The target is a bacterial toxin: MKVKYFDWNREKSVLLKKKRGVSFEELVNVIIEGGLLDIIDHPNKEKFSNQQVFVIEFDDYIYLIPFVEDKEKYFLKTLYPSRKMTKIYLIERRKK

The starting binder is a nanobody, numbered sequentially along its chain: QVKLEESGGGLVQAGGSLRLSCAASERLSVLASIAWFRQAPGAEREFVAVINWSTGRTYYADSVKGRFTISRDNAKVTVYLQMNNLKREDTAVYFCAVTSSLSGYDRPEEYDYWGQGTQVTVSS

Co-folded model of the target and the binder:
């Protein structure tokens, strides 16, 4: 099976680690270890109609990674924590 | 290298049900998707249903929505297609296939590995 790889701007991963305490490398490991909860279309379809978003549980919080896909790879654009998605995926869905 | 083996096909009367199985020979990539396609005589392969291995998210062709259900058993590395209220138009060879494409799940050219197929025949 041809397996696509994860890729990203390495300088941006370093910046995100400094500013937000989490890097792309760390969240990719979380995906591999079973922390991926969902894959959704980007909510801002006007600006990002061709992007999908990984919904990841890490450290009891939801992180979102917008990405694009080609034949060889998933290219990660950025990462950010989401209070809204934490409420939806970790609180509201788990009450049911 | 991944081998896929379908089973569960057969002859059934219209309105009846069948359950197809697709067993994989090894664990799948975390972002893999497994789909069912079908091919009637003289036709091209047609997308039926897909499930994403890690998230369990599913999509269906419009022609089967509400009648077919795709599911998975992670421990057995197996995907199922429950087919209810079968119609004569569902007669085809059913193939399972695996891909790492997240956006191209309904296109046969995105699938790297295919099973050999199982015949489903729906009689009037």
């Amino acid at each position: 099976m041809k397996v696509k790889y994860f890729d990203w701007n390495r300088e941006k991963s370093v910046l995100l680690k400094k500013k937000r305490g989490v890097s792309f490398e760390e969240l990719v490991n979380v995906i591999i270890e079973g922390g991926l909860l969902d894959i959704i279309d980007h909510p801002n379809k006007e600006k990002f109609s061709n992007q999908q978003v990984f919904v990841i549980e890490f450290d009891d919080y939801i992180y979102l990674i917008p990405f694009v896909e080609d034949k060889e790879k998933y290219f990660l654009k950025t990462l950010y924590p989401s209070r809204k998605m934490t409420k939806i995926y970790l609180i509201e869905r788990r009450k049911k | 290298q991944v081998k896929l083996e379908e089973s569960g096909g057969g002859l059934v009367q219209a309105g009846g049900s069948l359950r197809l199985s697709c067993a994989a020979s090894e664990r799948l990539s975390v972002l893999a998707s497994i789909a069912w396609f079908r091919q009637a005589p003289g036709a091209e392969r047609e997308f039926v249903a897909v499930i994403n291995w890690s998230t369990g998210r599913t999509y269906y062709a419009d022609s089967v929505k509400g009648r077919f259900t795709i599911s998975r058993d992670n421990a057995k590395v197996t995907v199922y297609l429950q087919m209810n209220n079968l119609k004569r138009e569902d007669t085809a060879v059913y193939f399972c296939a695996v891909t790492s494409s997240l956006s191209g799940y309904d296109r046969p050219e995105e699938y790297d590995y295919w099973g050999q197929g199982t015949q489903v025949t729906v009689s009037s």

All structures and binding outcomes here are computed predictions, untested by experiment.

## Mutant 1: S54K

The binder's S54, in CDR2, only grazes target L36. What S54K produces is essentially unaltered predicted binding. The lysine rests against target G34 and hydrogen-bonds to its backbone, while binder R57 bonds to the backbone of target I39. Extra contacts need not bring a benefit, and the starting sequence remains the working design.

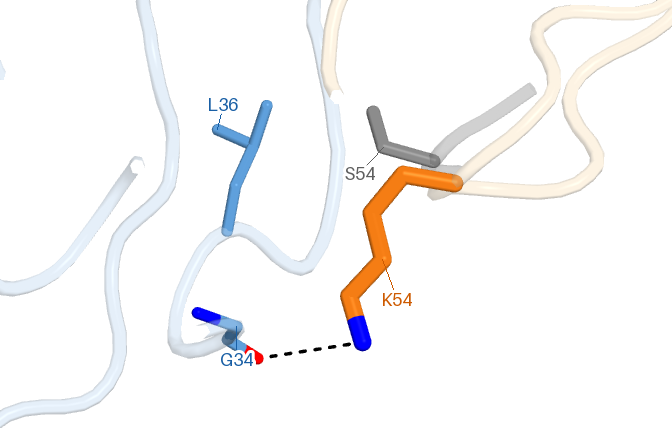
S54K near target G34 and L36, with the old side chain gray, the new one orange and target residues blue. Each close-up shows one of several predicted models, with close polar atoms joined by dashes; a bond that most other predictions lack is treated as absent in the text.

## Mutant 2: T55V

Next door, T55 lies against target L36, L37 and D38. The modelled grip of the T55V variant tightens. Valine keeps the same neighbours, and swapping a hydroxyl for a methyl probably suits the two leucines. Hydrogen bonds to the target backbone also shift: binder R57 gains one, while S100 and Y113 lose theirs to K2 and M1. T55V enters the working design.

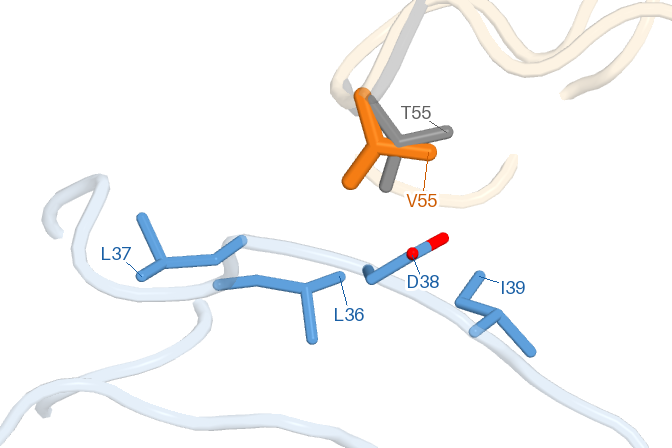
T55V beside target L36, L37, D38 and I39.

## Mutant 3: L102M

In CDR3, L102 nestles among target I39, F54, F67 and Y74, its backbone hydrogen-bonded to E69. My read on L102M: probably a loss in predicted affinity. Methionine keeps the backbone bond but trades contact with F54 for E69. Its flexible, unbranched chain may fit this pocket less snugly, and leucine stays.

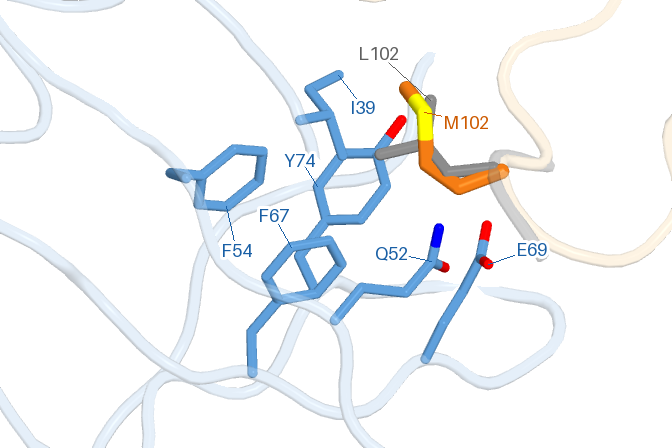
L102M among target I39, F54, F67, E69 and Y74.

## Mutant 4: T99Y

T99, in CDR3, just brushes target M1. What T99Y produces is far weaker predicted binding. No reliable bound arrangement emerges, so contacts cannot explain the result, though the large ring might disturb the loop's shape. The mutation is dropped.

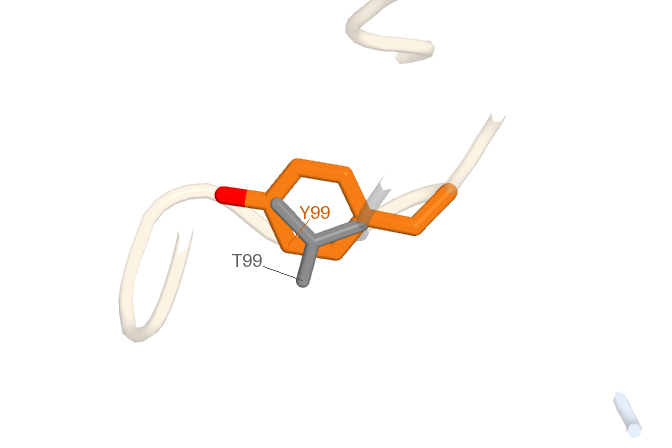
T99Y, with no target residue close enough to draw.

## Mutant 5: Y59W, L102K and Y113W

Y59 in CDR2 skims target I39, while in CDR3, L102 fills the largely hydrophobic pocket and Y113 leans on target M1. This variant's computed grip loosens drastically, and the complex cannot be modelled with confidence. Burying a lysine's charge is a plausible cause, but either tryptophan could contribute. None of the three is kept.

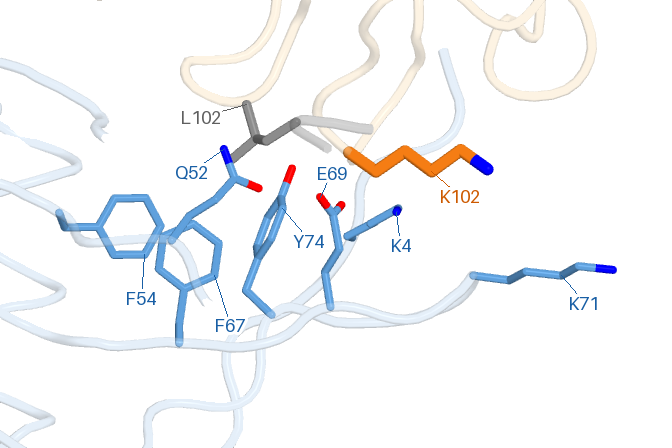
L102K laid onto the earlier design's pose, near target F54, F67, E69 and Y74.

## Mutant 6: Y113V

Here Y113, which touches target M1, changes alone. I read Y113V as a probable gain in predicted affinity. Valine still meets M1, binder D112 now does too, and both D112 and binder S100 hydrogen-bond to the backbone of target K2. A smaller side chain may let the target's N-terminus settle against CDR3. The working design takes Y113V.

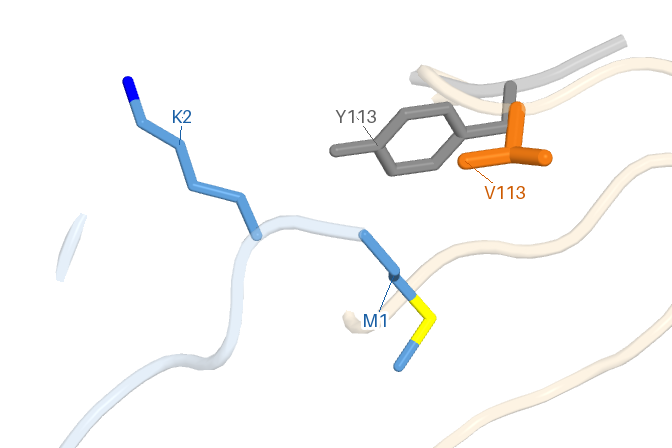
Y113V beside target M1 and K2.

## Mutant 7: D112L

D112, in CDR3, touches target M1 and bonds to the K2 backbone. What D112L produces in the model is weaker binding. Leucine loses both interactions and merely grazes K2. It is close to aspartate in shape but its side chain cannot accept a hydrogen bond, which likely explains the loss. Aspartate stays.

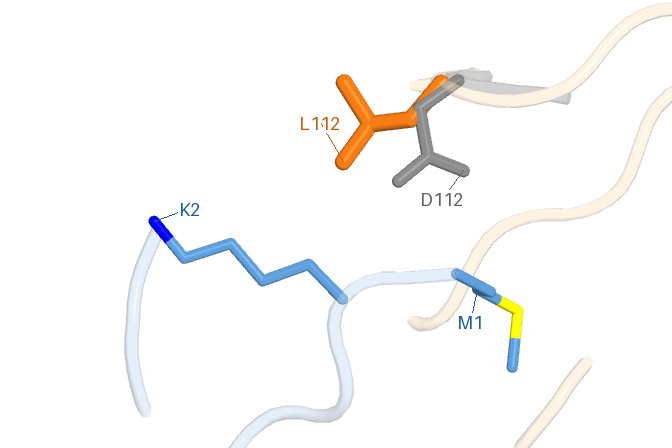
D112L beside target M1 and K2.

## Mutant 8: S29F

S29, in CDR1, sits against target V3. The predicted grip of the S29F variant tightens. Phenylalanine keeps V3 and reaches target Y74, while binder framework residue V2 meets target M1. The ring probably covers nonpolar surface that serine is too short to reach. S29F is carried forward.

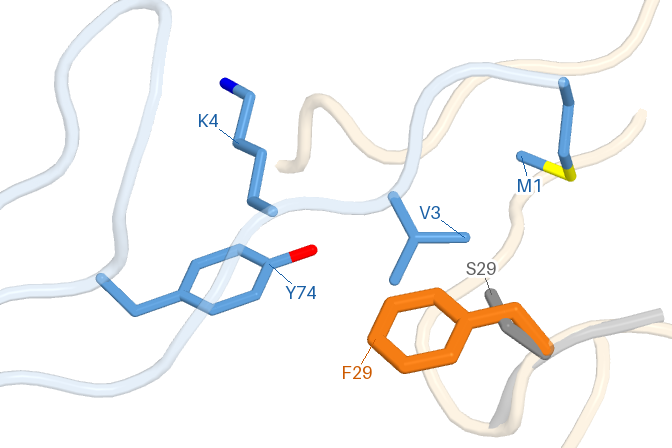
S29F near target M1, V3, K4 and Y74.

## Mutant 9: D106G

D106 belongs to CDR3 but has no lasting contact with the target. My read on D106G: probably no real difference in computed affinity. Glycine does not engage the target either, suggesting that this side chain matters little to the interface. The working design is unchanged.

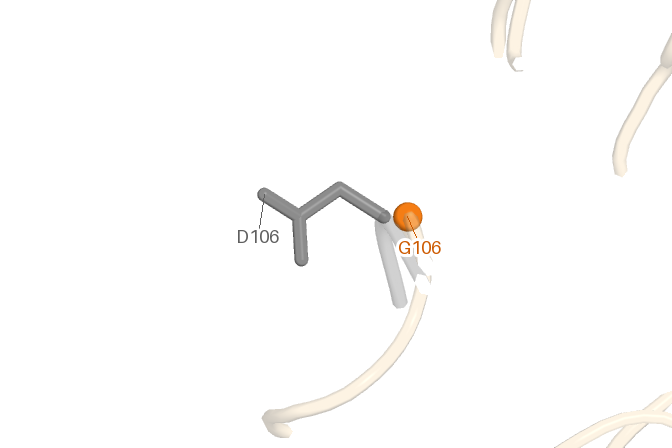
D106G, with no target residue near enough to show.

## Mutant 10: S100T

In CDR3, S100 hydrogen-bonds through its side chain to the backbone of target K2, and through its backbone to target Y74. S100T leaves predicted binding about where it was. Threonine also carries a hydroxyl and preserves both bonds. It touches target M1 as binder V2 lets go of that residue, perhaps an even exchange. Serine stays.

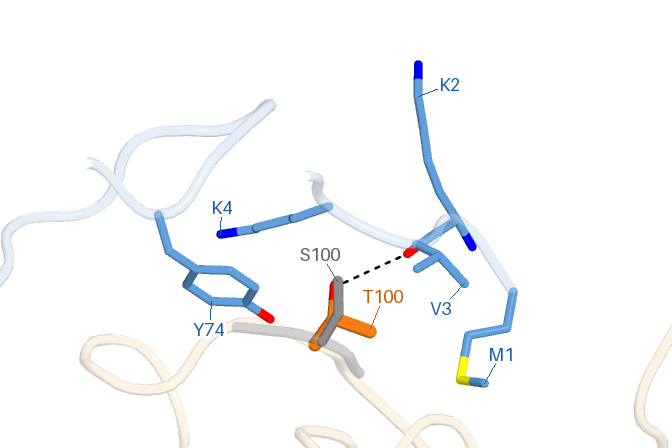
S100T near target M1, K2 and Y74.

## Mutant 11: N52Q, L102T and D106G

Neither N52 in CDR2 nor D106 in CDR3 engages the target consistently, whereas L102 contacts target I39, F54, F67 and Y74. The modelled grip of this triple mutant tightens.

T102 gives up the aromatic contacts but keeps I39 and its backbone bond to E69, adding side-chain hydrogen bonds to target Q52 and E69. The binder's own Q52 grazes I39, and G106 stays clear. Binder S101 gains a bond to target K4, while R57 loses its bond to the I39 backbone. Threonine may suit the pocket's polar rim, but no mutant isolates its effect. All three mutations join the working design.

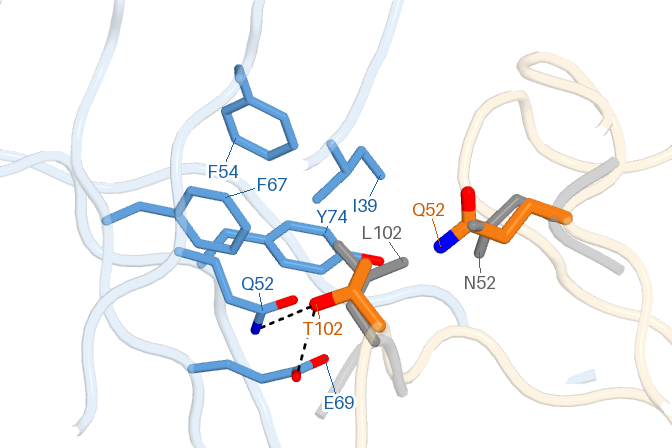
L102T and N52Q with target I39, Q52, F54, F67, E69 and Y74.

## Mutant 12: V55Y

V55, in CDR2, lies along target L36, L37 and D38. I read V55Y as a probable loss in predicted affinity. Tyrosine additionally reaches target I39, and binder T102 meets target F67. However, binder S103 loses a hydrogen bond to target E69, and binder R57 comes near the likewise positive target R93. The bulky ring may nudge the binder out of position. Valine stays.

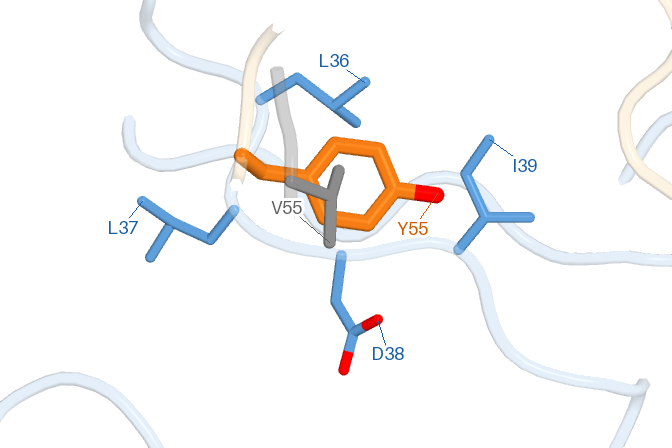
V55Y beside target L36, L37, D38 and I39.

## Mutant 13: V55H

The same valine, resting on target L36 through D38, now becomes histidine. What V55H produces is much weaker predicted binding. Again the ring reaches I39 and T102 meets F67, while binder D112 fits less closely against target K2. The site seems to prefer a compact nonpolar group, although the contacts do not explain why histidine fares so poorly. V55 is retained.

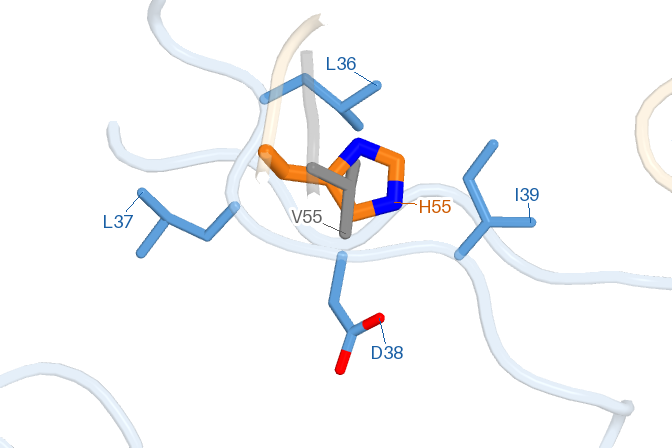
V55H beside target L36, L37, D38 and I39.

## Mutant 14: L31V, S100M and S101Y

L31 in CDR1 presses against target F6, F54 and Y74. In CDR3, S100 bonds to target K2 and Y74, and S101 to K4. This variant's predicted grip loosens sharply, leaving no trustworthy structure to inspect. Shortening the leucine could leave a gap, and enlarging the serines could cause crowding, but the effects cannot be separated. All three are discarded.

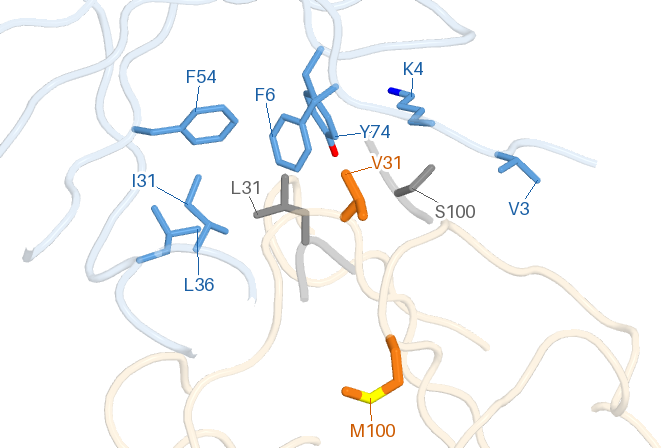
L31V and S100M near target V3, K4, F6, F54 and Y74.

## Mutant 15: S101G

S101 offers its hydroxyl to target K4. My read on S101G: probably a drop in computed affinity. Glycine only skims target K4 and E69. The missing hydrogen bond is the likely cause, perhaps along with a floppier loop. The working design keeps serine.

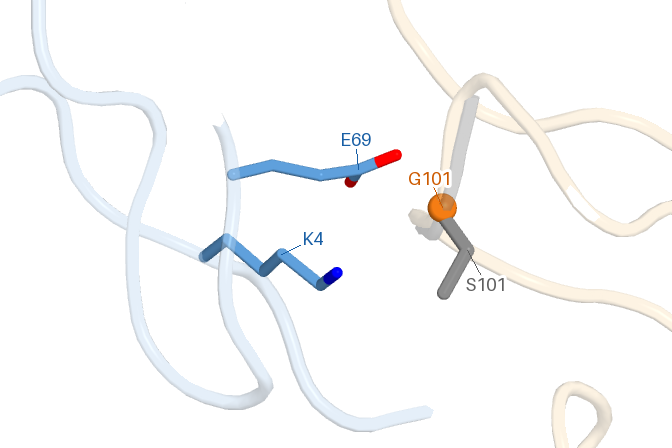
S101G near target K4 and E69.

## Mutant 16: S101N

The same serine, bonded to target K4, now becomes asparagine. What S101N produces is much the same predicted binding. Asparagine also bonds to K4, which suggests that the position needs a modestly sized acceptor rather than serine specifically. The mutation is not adopted.

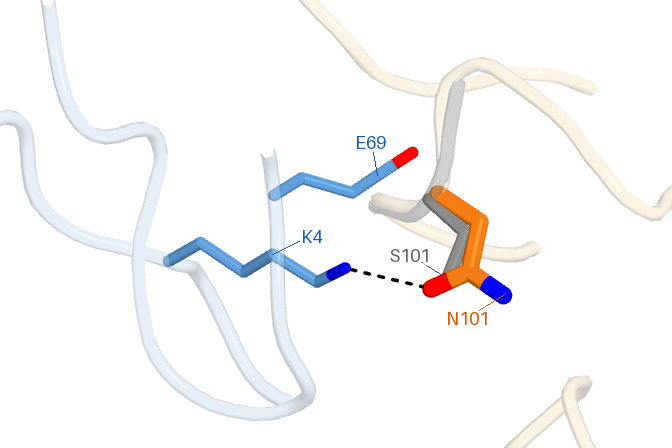
S101N near target K4 and E69.

## Mutant 17: S100G

S100 links CDR3 to the target's K2 backbone and to Y74. The expected grip of the S100G variant loosens. The backbone bond to Y74 survives, but the bond to K2 goes with the hydroxyl. Binder D112 also sits less snugly on K2, although T102 picks up target F67. Since threonine is tolerated, the hydroxyl is probably what counts. Serine stays.

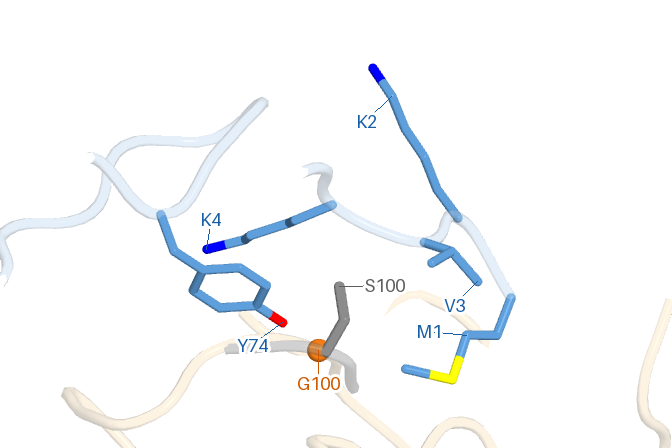
S100G near target M1, K2 and Y74.

## What the predictions favor

The best design is mutant 11, which carries S29F, N52Q, T55V, L102T, D106G and Y113V. Its interface is modelled with confidence, and it is predicted to bind far better than the starting nanobody.

Its sequence is: QVKLEESGGGLVQAGGSLRLSCAASERLFVLASIAWFRQAPGAEREFVAVIQWSVGRTYYADSVKGRFTISRDNAKVTVYLQMNNLKREDTAVYFCAVTSSTSGYGRPEEYDVWGQGTQVTVSS

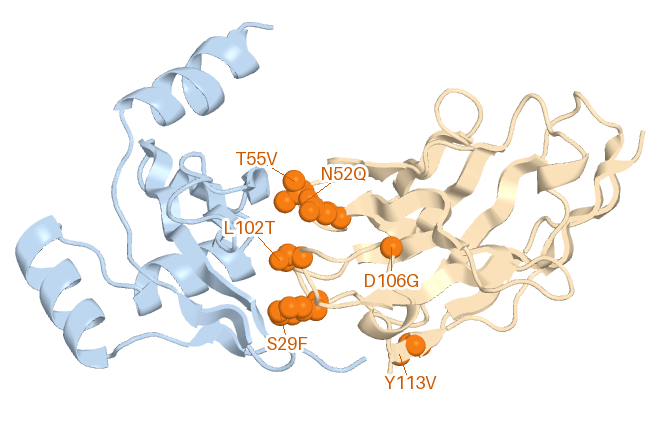
The final complex, with the target pale blue, the binder pale orange and side chains that differ from the start as orange spheres.

The predictions favor nonpolar side chains sized to each patch. On the binder, that means an aromatic ring at 29 for target V3 and Y74, and compact valines at 55 for target L36 through D38 and at 113 for target M1. Binder L31 sits against target F6, F54 and Y74, though it is never varied alone.

They also favor well-placed polar groups: a small hydroxyl side chain at 100 and aspartate at 112 for the target's K2 backbone, and serine or asparagine at 101 for target K4. In the best design, binder T102 bonds to target Q52 and E69, S103 bonds to E69, and R57 forms a salt bridge with target D38.

The models argue against rings at binder position 55, tyrosine at 99, glycine at 100 or 101, methionine at 102 and leucine at 112. Lysine at 102 and bulky residues at 100 and 101 are also suspect, though they appear only alongside other mutations.